A methionine lies amid the strands that make up this site on the UPF0250 protein CUN60_10795, from Pseudomonadota, offering a flexible, nonpolar side chain on a surface shared with aromatic rings and lysines. The binder is a helical miniprotein of 91 residues. All structures and outcomes here are computed, and none has been measured in a laboratory.

Target: MSENSKMEELLQFPCSFAIKIMGFNHPELIAEVSAIIIKHTEGFNHEKDLQYKLSRAGNYLSITANINATSKAQLDSIYLALNSHPLVKITL

Starting design: MSAEERIEERLLERGEVDEDTFLRVMKRYHRRFVEYVARLRGSITPEDIRFLMEMTDVLFDELMEGAERPEKFAALLEEFKRKVEEALAAR

This is the structural model for those sequences.
Amino acid sequence: MSENSKMEELLQFPCSFAIKIMGFNHPELIAEVSAIIIKHTEGFNHEKDLQYKLSRAGNYLSITANINATSKAQLDSIYLALNSHPLVKITL
Amino acid sequence: MSAEERIEERLLERGEVDEDTFLRVMKRYHRRFVEYVARLRGSITPEDIRFLMEMTDVLFDELMEGAERPEKFAALLEEFKRKVEEALAAR
């Protein structure tokens, strides 16, 4: 059984879900992450639903995006798009 | 997110976590980091290790927000990072 099938069995949709995105500290990263999430969600407001921190040396960003997750398929689509972005190094 | 993971995160938010719970949370996030990177690229580079170490500091700071005694975990974190870095660099 895949990890995605296990997630579907454990999560009751709709639910609040925090996606963590980590990547290069680049001026466009936050806006591009927000644009991806907005394409797949309703009501996402990056000013309220997105927080970030720089690494101490300033090389990397850790972004937390709080979304209303409506299905496993929606989450999979968001993670696929985020992981395809060249400035994103890892998603959790 | 499992119910156990939610309980652990709430305990960290309240500053009501012990050392064993702290280490378990850190090990879980590190394992996910390492498995994710290795799955995507088949191997972990020195640059990946630097990224992991820098992001571990960020995750620590996030977990310790609101914690009552965050300084008691700082030494545990540094020892944990050193051991993980040594193990990954030896590969």

At the start, the binder's helix 3 crosses the target's Met22 and Tyr60, while helix 2 rests against the target's Ile90 and Leu92. Replacements always refer to the binder, and each trial is compared with the best design so far, called the parent.

## Trial 1

Glu54Leu/Val58Ala/Asp61Glu underperforms badly in silico and yields no reliable pose. All three positions lie on helix 3. In the parent, Glu54 hydrogen-bonds to target Ser55 and Asn59, Val58 touches target Lys53 and Ser55, and Asp61 pairs with target Arg56. Leucine cannot make those hydrogen bonds and alanine offers less surface, but the individual effects are unresolved.

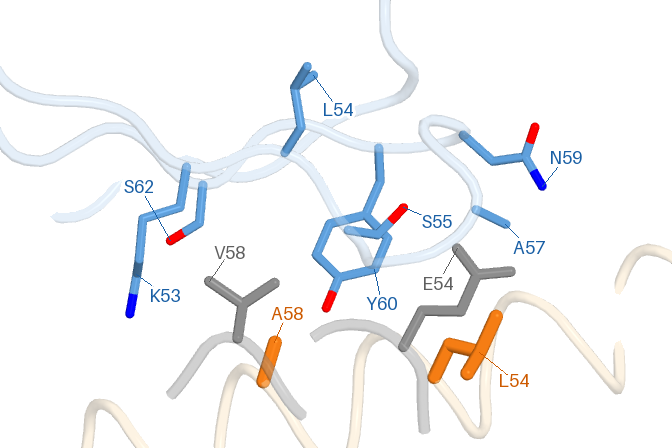
Glu54Leu/Val58Ala near target Lys53, Ser55, Asn59 and Tyr60, with old side chains gray, new ones orange and target residues blue. Throughout, dashed lines are the polar contacts of just the one model drawn; only those that persist from model to model count as bonds in the text.

## Trial 2

Tyr36Arg/Glu54Gln/Asp61Asn is predicted to diminish binding sharply, leaving the pose uncertain. Arginine puts a charge where a helix 2 ring met target Ile90, and the amides remove two negative charges, including the partner of target Arg56. A more positive binder may suit this basic surface poorly.

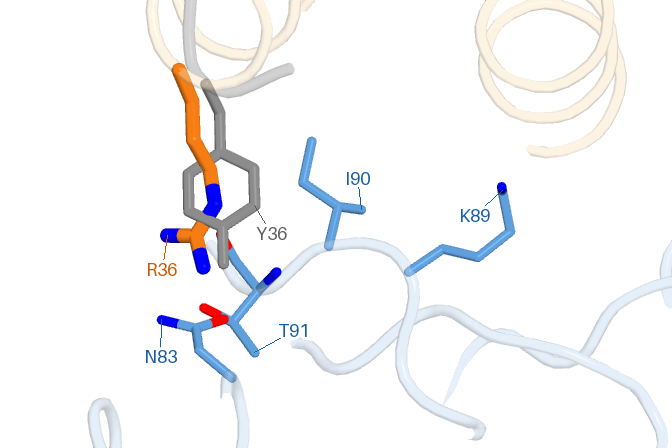
Tyr36Arg, overlaid on the parent's pose, near target Lys89 and Ile90.

## Trial 3

Arg32Lys/Tyr36Asp/Glu47Met/Asp57Pro falls far below the parent in silico, with no dependable placement. Binder Arg32 lay against target Leu92, and Glu47 only grazed target Tyr60. Aspartate is a poor match for target Ile90, while proline removes a salt bridge to target Arg56 and may distort helix 3.

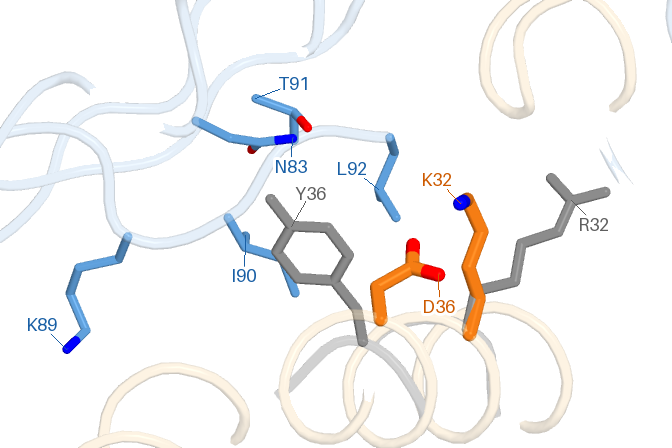
Tyr36Asp/Arg32Lys, overlaid on the parent's pose, near target Ile90 and Leu92.

## Trial 4

With Arg50Glu/Val58Ile/Leu59Ser, predicted binding drops steeply and no clear pose emerges. Binder Arg50 hardly reached target Tyr60, and isoleucine adds bulk beside target Lys53 and Ser55. Binder Leu59 covered target Lys20 and Met22, so a small polar serine plausibly leaves nonpolar surface bare.

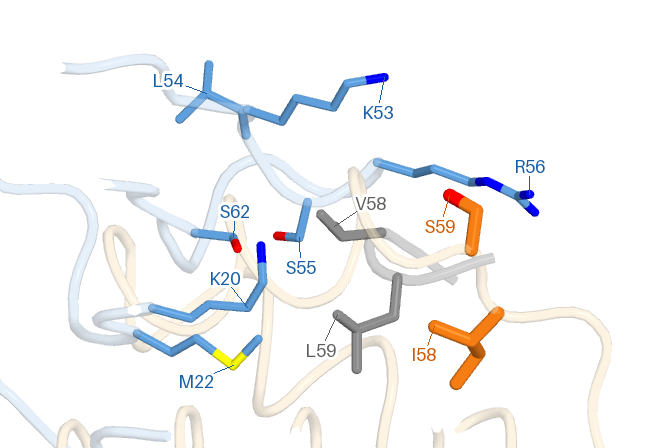
Val58Ile/Leu59Ser, overlaid on the parent's pose, near target Lys20, Met22, Lys53 and Ser55.

## Trial 5

Arg10Gln/Tyr36Ala/Ala75Ser/Leu77Arg outperforms the starting design in silico and becomes the parent. On helix 1, where arginine made no lasting contact, Gln10 meets target Phe17 and Ala18 and hydrogen-bonds to the latter's backbone. Binder Ala3 also engages target Glu3, Lys6 and Met7.

Binder Ala36 gives up the contact with target Ile90, and Asp57 stops packing against target Arg56. On helix 4, Ser75 stays clear of the target and Arg77 comes near the like charge of target Arg56. Recruiting helix 1 may outweigh these costs, although no replacement is tested alone.

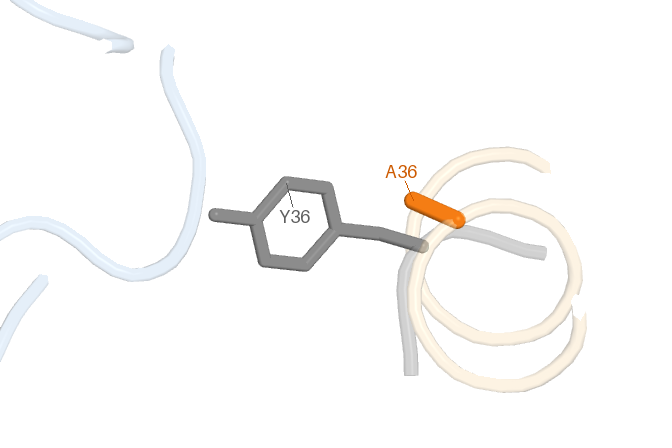
Tyr36Ala, with the old binder overlaid on the new pose and no target residue close enough to draw.

## Trial 6

Glu4Lys/Glu9Phe/Leu59Tyr/Arg77Lys is predicted to diminish binding greatly. Binder Tyr59 keeps the leucine's partners, target Lys20 and Met22, while Phe9 and Lys77 find none. Lys4 breaks a salt bridge with target Lys6, and binder Ala3 loses its hold on target Glu3 and Lys6. The charge reversal may loosen helix 1.

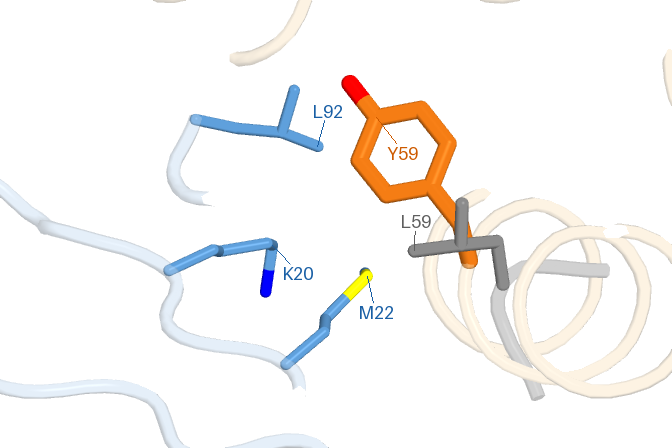
Leu59Tyr beside target Lys20, Met22 and Leu92.

## Trial 7

Arg6His/Glu54His/Glu62Arg/Glu65His underperforms by a wide margin in silico and has no trustworthy pose. Binder Arg6 had reached target Met7, Phe17 and Tyr79, and Glu54 had hydrogen-bonded to target Ser55 and Asn59. Binder Glu62 and Glu65 had paired with target Lys20 and Lys53, respectively. Neither arginine nor histidine can replace those salt bridges, and arginine probably repels the lysine.

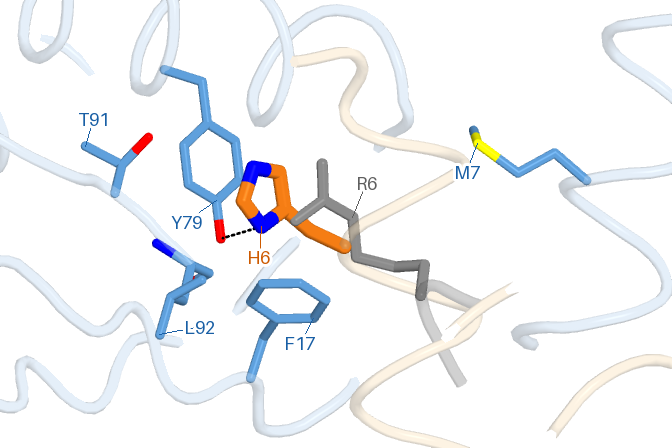
Arg6His near target Met7, Phe17 and Tyr79.

## Trial 8

A large predicted loss of binding follows Gln10Arg/Tyr29Arg/Phe51Leu, and the pose is unresolved. The set undoes the glutamine at target Ala18 and replaces the ring against target Leu92 with a charge. Binder Phe51 spanned target Met22, Tyr60, Lys89 and Ile90, a patch that the smaller leucine may fill incompletely.

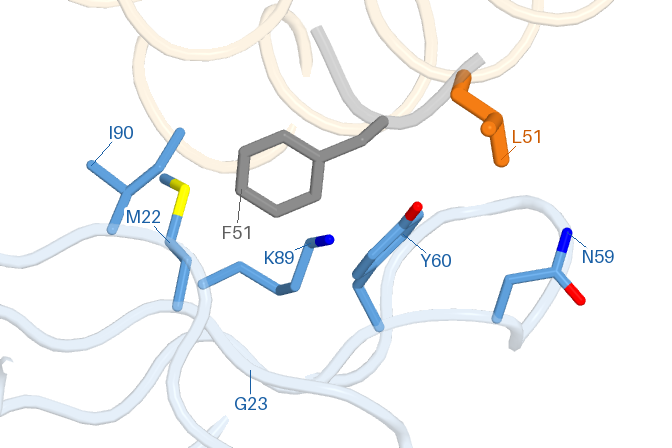
Phe51Leu among target Met22, Tyr60, Lys89 and Ile90.

## Trial 9

Ala3Glu/Glu13Gln/Tyr29Arg/Arg32Ala underperforms the parent in silico. Binder Glu3 retains only target Met7 among the alanine's partners. Gln13 still touches target Ala18 but lacks the charge to pair with target Lys20. Arg29 and Ala32 both leave target Leu92, so the decline may reflect losses along two helices.

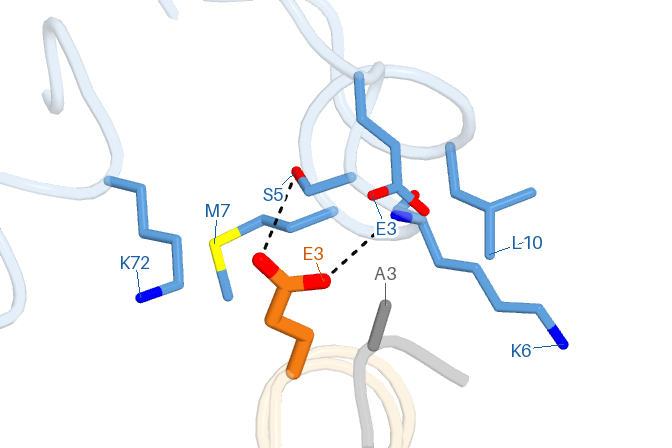
Ala3Glu near target Glu3, Lys6 and Met7.

## Trial 10

Glu9Phe/Arg32Lys/Glu62Trp is predicted to diminish binding. Binder Phe9 reaches target Lys20 and Leu92, and Trp62 spreads over target Lys20, Ile21, Met22, Ser62 and Leu92, while Lys32 makes no stable contact. The salt bridge from position 62 disappears, as do binder Ala3's contacts with target Glu3 and Lys6. The added aromatic packing apparently fails to compensate.

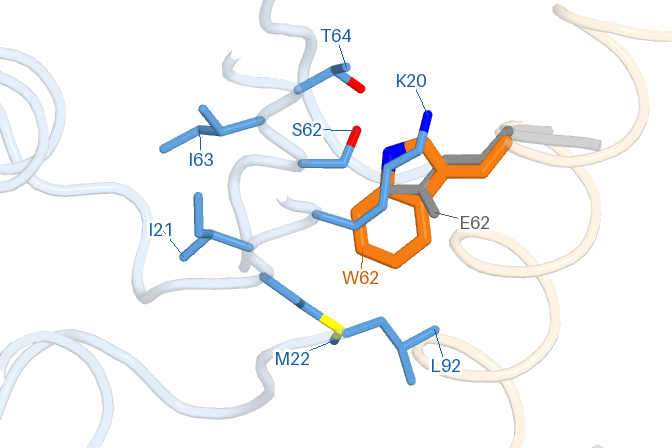
Glu62Trp near target Lys20, Met22 and Leu92, with the old binder overlaid on the new pose.

## Trial 11

Ala3Asn/Glu4Tyr/Gln10Ile underperforms in silico. The pose shifts, binder Asn3 and Ile10 disengage, and Tyr4 touches target Lys20 in place of the glutamate's pairing with target Lys6. Binder Ser2 and Glu5 pick up target Phe17 and Ala18, but isoleucine has no side-chain group to reproduce the glutamine's hydrogen bond. Helix 1 seems to settle less favorably.

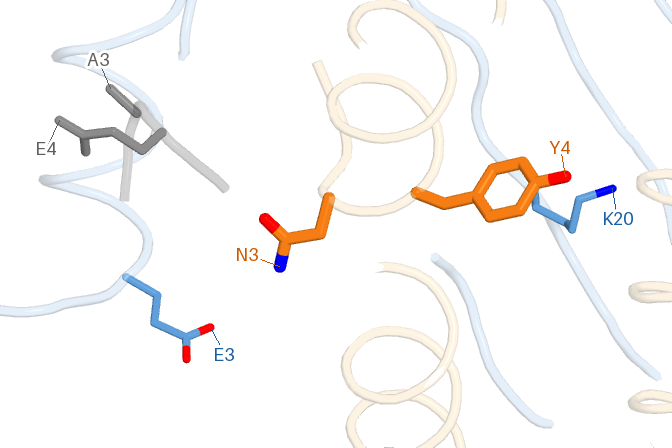
Ala3Asn/Glu4Tyr near target Glu3 and Lys20, with the old binder overlaid on the new pose.

## Trial 12

For Asp48Glu/Arg50Lys/Glu54Trp, predicted binding is much diminished and no convincing pose is found. The first two replacements keep their charges but alter the reach of side chains that bonded to target Lys89 and Tyr60, respectively. Tryptophan may be too bulky for the space beside target Ser55, Asn59 and Tyr60.

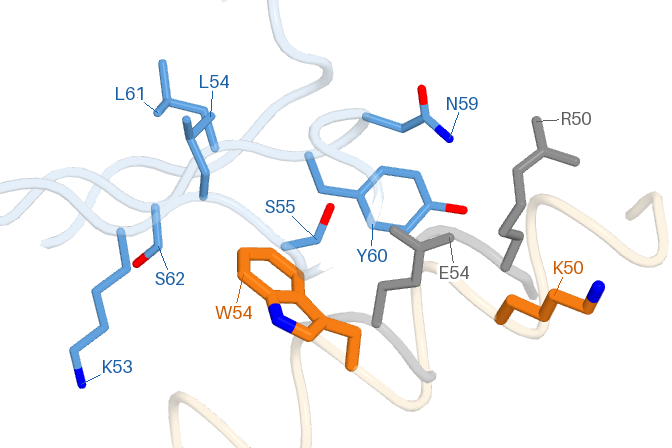
Glu54Trp/Arg50Lys near target Ser55, Asn59 and Tyr60.

## Trial 13

Arg6His/Phe33Leu/Arg77Trp underperforms the parent in silico. In a shifted pose, binder His6 loses the arginine's partners, Leu33 moves from target Lys89 and Ile90 to Met22, and Trp77 touches nothing consistently. Relieving the like-charge approach to target Arg56 is apparently insufficient when helix 1 also loses contacts with target Glu3 and Lys6.

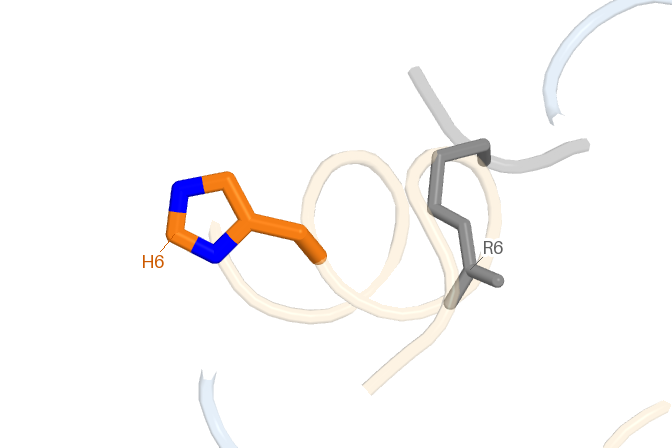
Arg6His, with the old binder overlaid on the new pose and no target residue within drawing range.

## Trial 14

Ser2Thr/Ala3Glu/Glu54Ala is predicted to boost binding, and all three replacements pass into the new parent. The pose shifts so that binder Thr2 rests on target Glu9, while binder Glu3 bonds backbone to backbone with that residue and hydrogen-bonds to the backbone of target Gln12. Binder Arg6 leaves target Met7 and Tyr79 for Leu11, Cys15 and the backbone of Ser16.

Binder Ala54 keeps only target Tyr60, so the glutamate's hydrogen bonds are dispensable here. Every larger substitute at 54 belonged to an underperforming set, suggesting that a small residue eases the fit. Ala3Glu also appeared in trial 9, so its value may depend on the accompanying replacements.

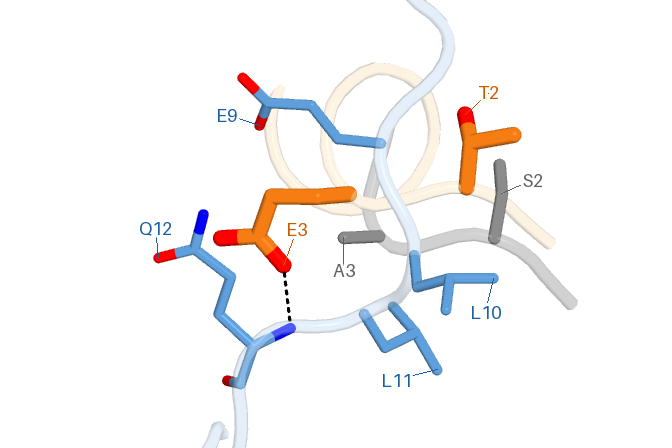
Ala3Glu/Ser2Thr along target Glu9 through Gln12, with the old binder overlaid on the new pose.

## Trial 15

Thr2Ser/Gln10Glu/Tyr29Arg heavily underperforms the new parent in silico, with no settled pose. Serine removes a methyl group near target Glu9, and glutamate adds charge where binder Gln10 now only brushes target Ser16. Binder Tyr29 now lies against target Lys20, which arginine could repel. Tyr29Arg has accompanied a decline each time, though never in isolation.

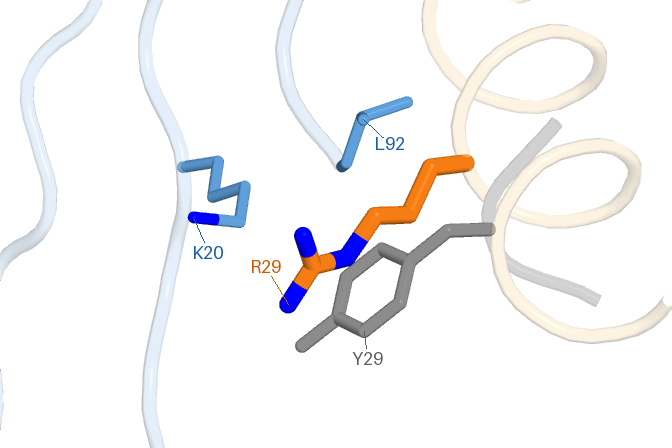
Tyr29Arg, overlaid on the parent's pose, near target Lys20 and Leu92.

## Trial 16

Thr2Lys/Glu13Leu/Glu47Phe/Met55Val is predicted to diminish binding severely. Binder Lys2 leaves target Glu9, Leu13 scarcely meets target Ala18, and Phe47 keeps target Phe24 but loses the hydrogen bond to target Tyr60. Binder Met55 reached target Met22, Tyr60, Leu61 and Ser62, whereas the shorter valine retains only Met22. Binder Gln10 regains its earlier partners as Arg6 loses its new ones, suggesting that both helices 1 and 3 are disturbed.

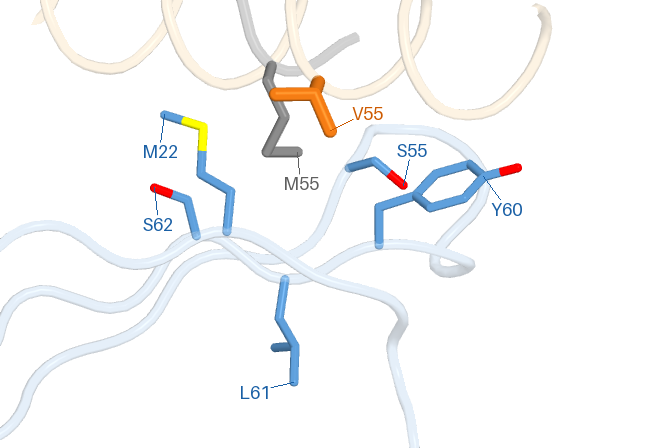
Met55Val beside target Met22, Tyr60, Leu61 and Ser62.

## Trial 17

Glu3Val/Glu4Arg/Gln10Glu/Met26Arg ends up far behind the parent in silico. Binder Val3 loses the hydrogen bonds to target Glu9 and Gln12, and Arg4, Glu10 and Arg26 make no persistent contact. Binder Arg6, Ala36 and Met55 lose target Leu11, Ile90 and Ser62, respectively, although Leu59 gains target Met22. Release of the start of helix 1 plausibly contributes.

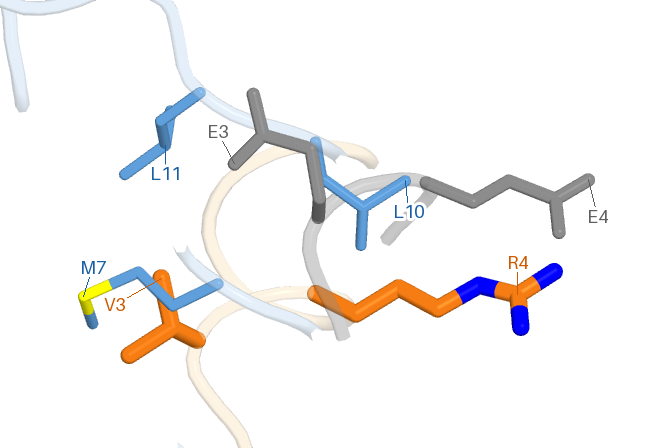
Glu3Val/Glu4Arg near target Met7, Leu10 and Leu11, with the old binder overlaid on the new pose.

## What the target asks of a binder

The best design is that of trial 14, which carries Ser2Thr/Ala3Glu/Arg10Gln/Tyr36Ala/Glu54Ala/Ala75Ser/Leu77Arg. It far outperforms the starting design in silico, and its interface is predicted with confidence.

Final design: MTEEERIEEQLLERGEVDEDTFLRVMKRYHRRFVEAVARLRGSITPEDIRFLMAMTDVLFDELMEGAERPEKFASLREEFKRKVEEALAAR

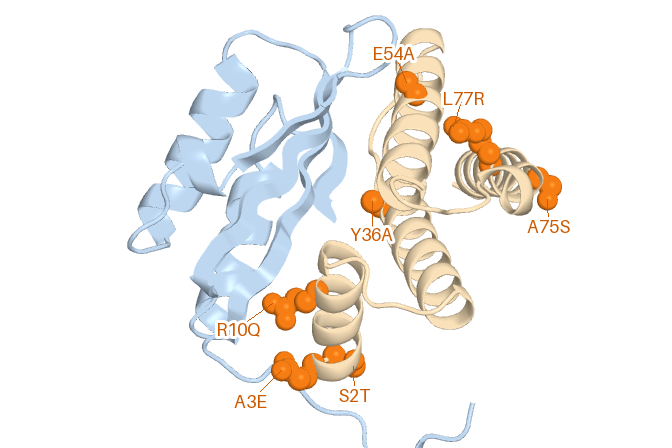
The final complex, with the target pale blue, the binder pale orange and side chains that differ from the start as orange spheres.

Because replacements were tested in groups, preferences at single positions remain inferences. The predictions favor a nonpolar center around target Met22, Tyr60 and Ile90, covered by the binder's Phe33, Phe51 and long, flexible Met55. Small alanines at binder positions 36 and 54 fit alongside, and binder Tyr29 and Leu59 lie against target Lys20.

Around this center, the predictions favor binder glutamates at 62 and 65 to pair with target Lys20 and Lys53, and at 47 to hydrogen-bond with target Tyr60. The binder's Thr2, Glu3 and Arg6 extend the interface along the target from Glu9 to Ser16, with hydrogen bonds directed at its backbone.

The predictions disfavor shortening the central nonpolar side chains, placing bulk at binder position 54 or charge at 36, and facing target Lys20 with arginine. They also count against trading salt bridges for aromatic surface, or giving up the hydrogen bonds that tie helix 1 to the target.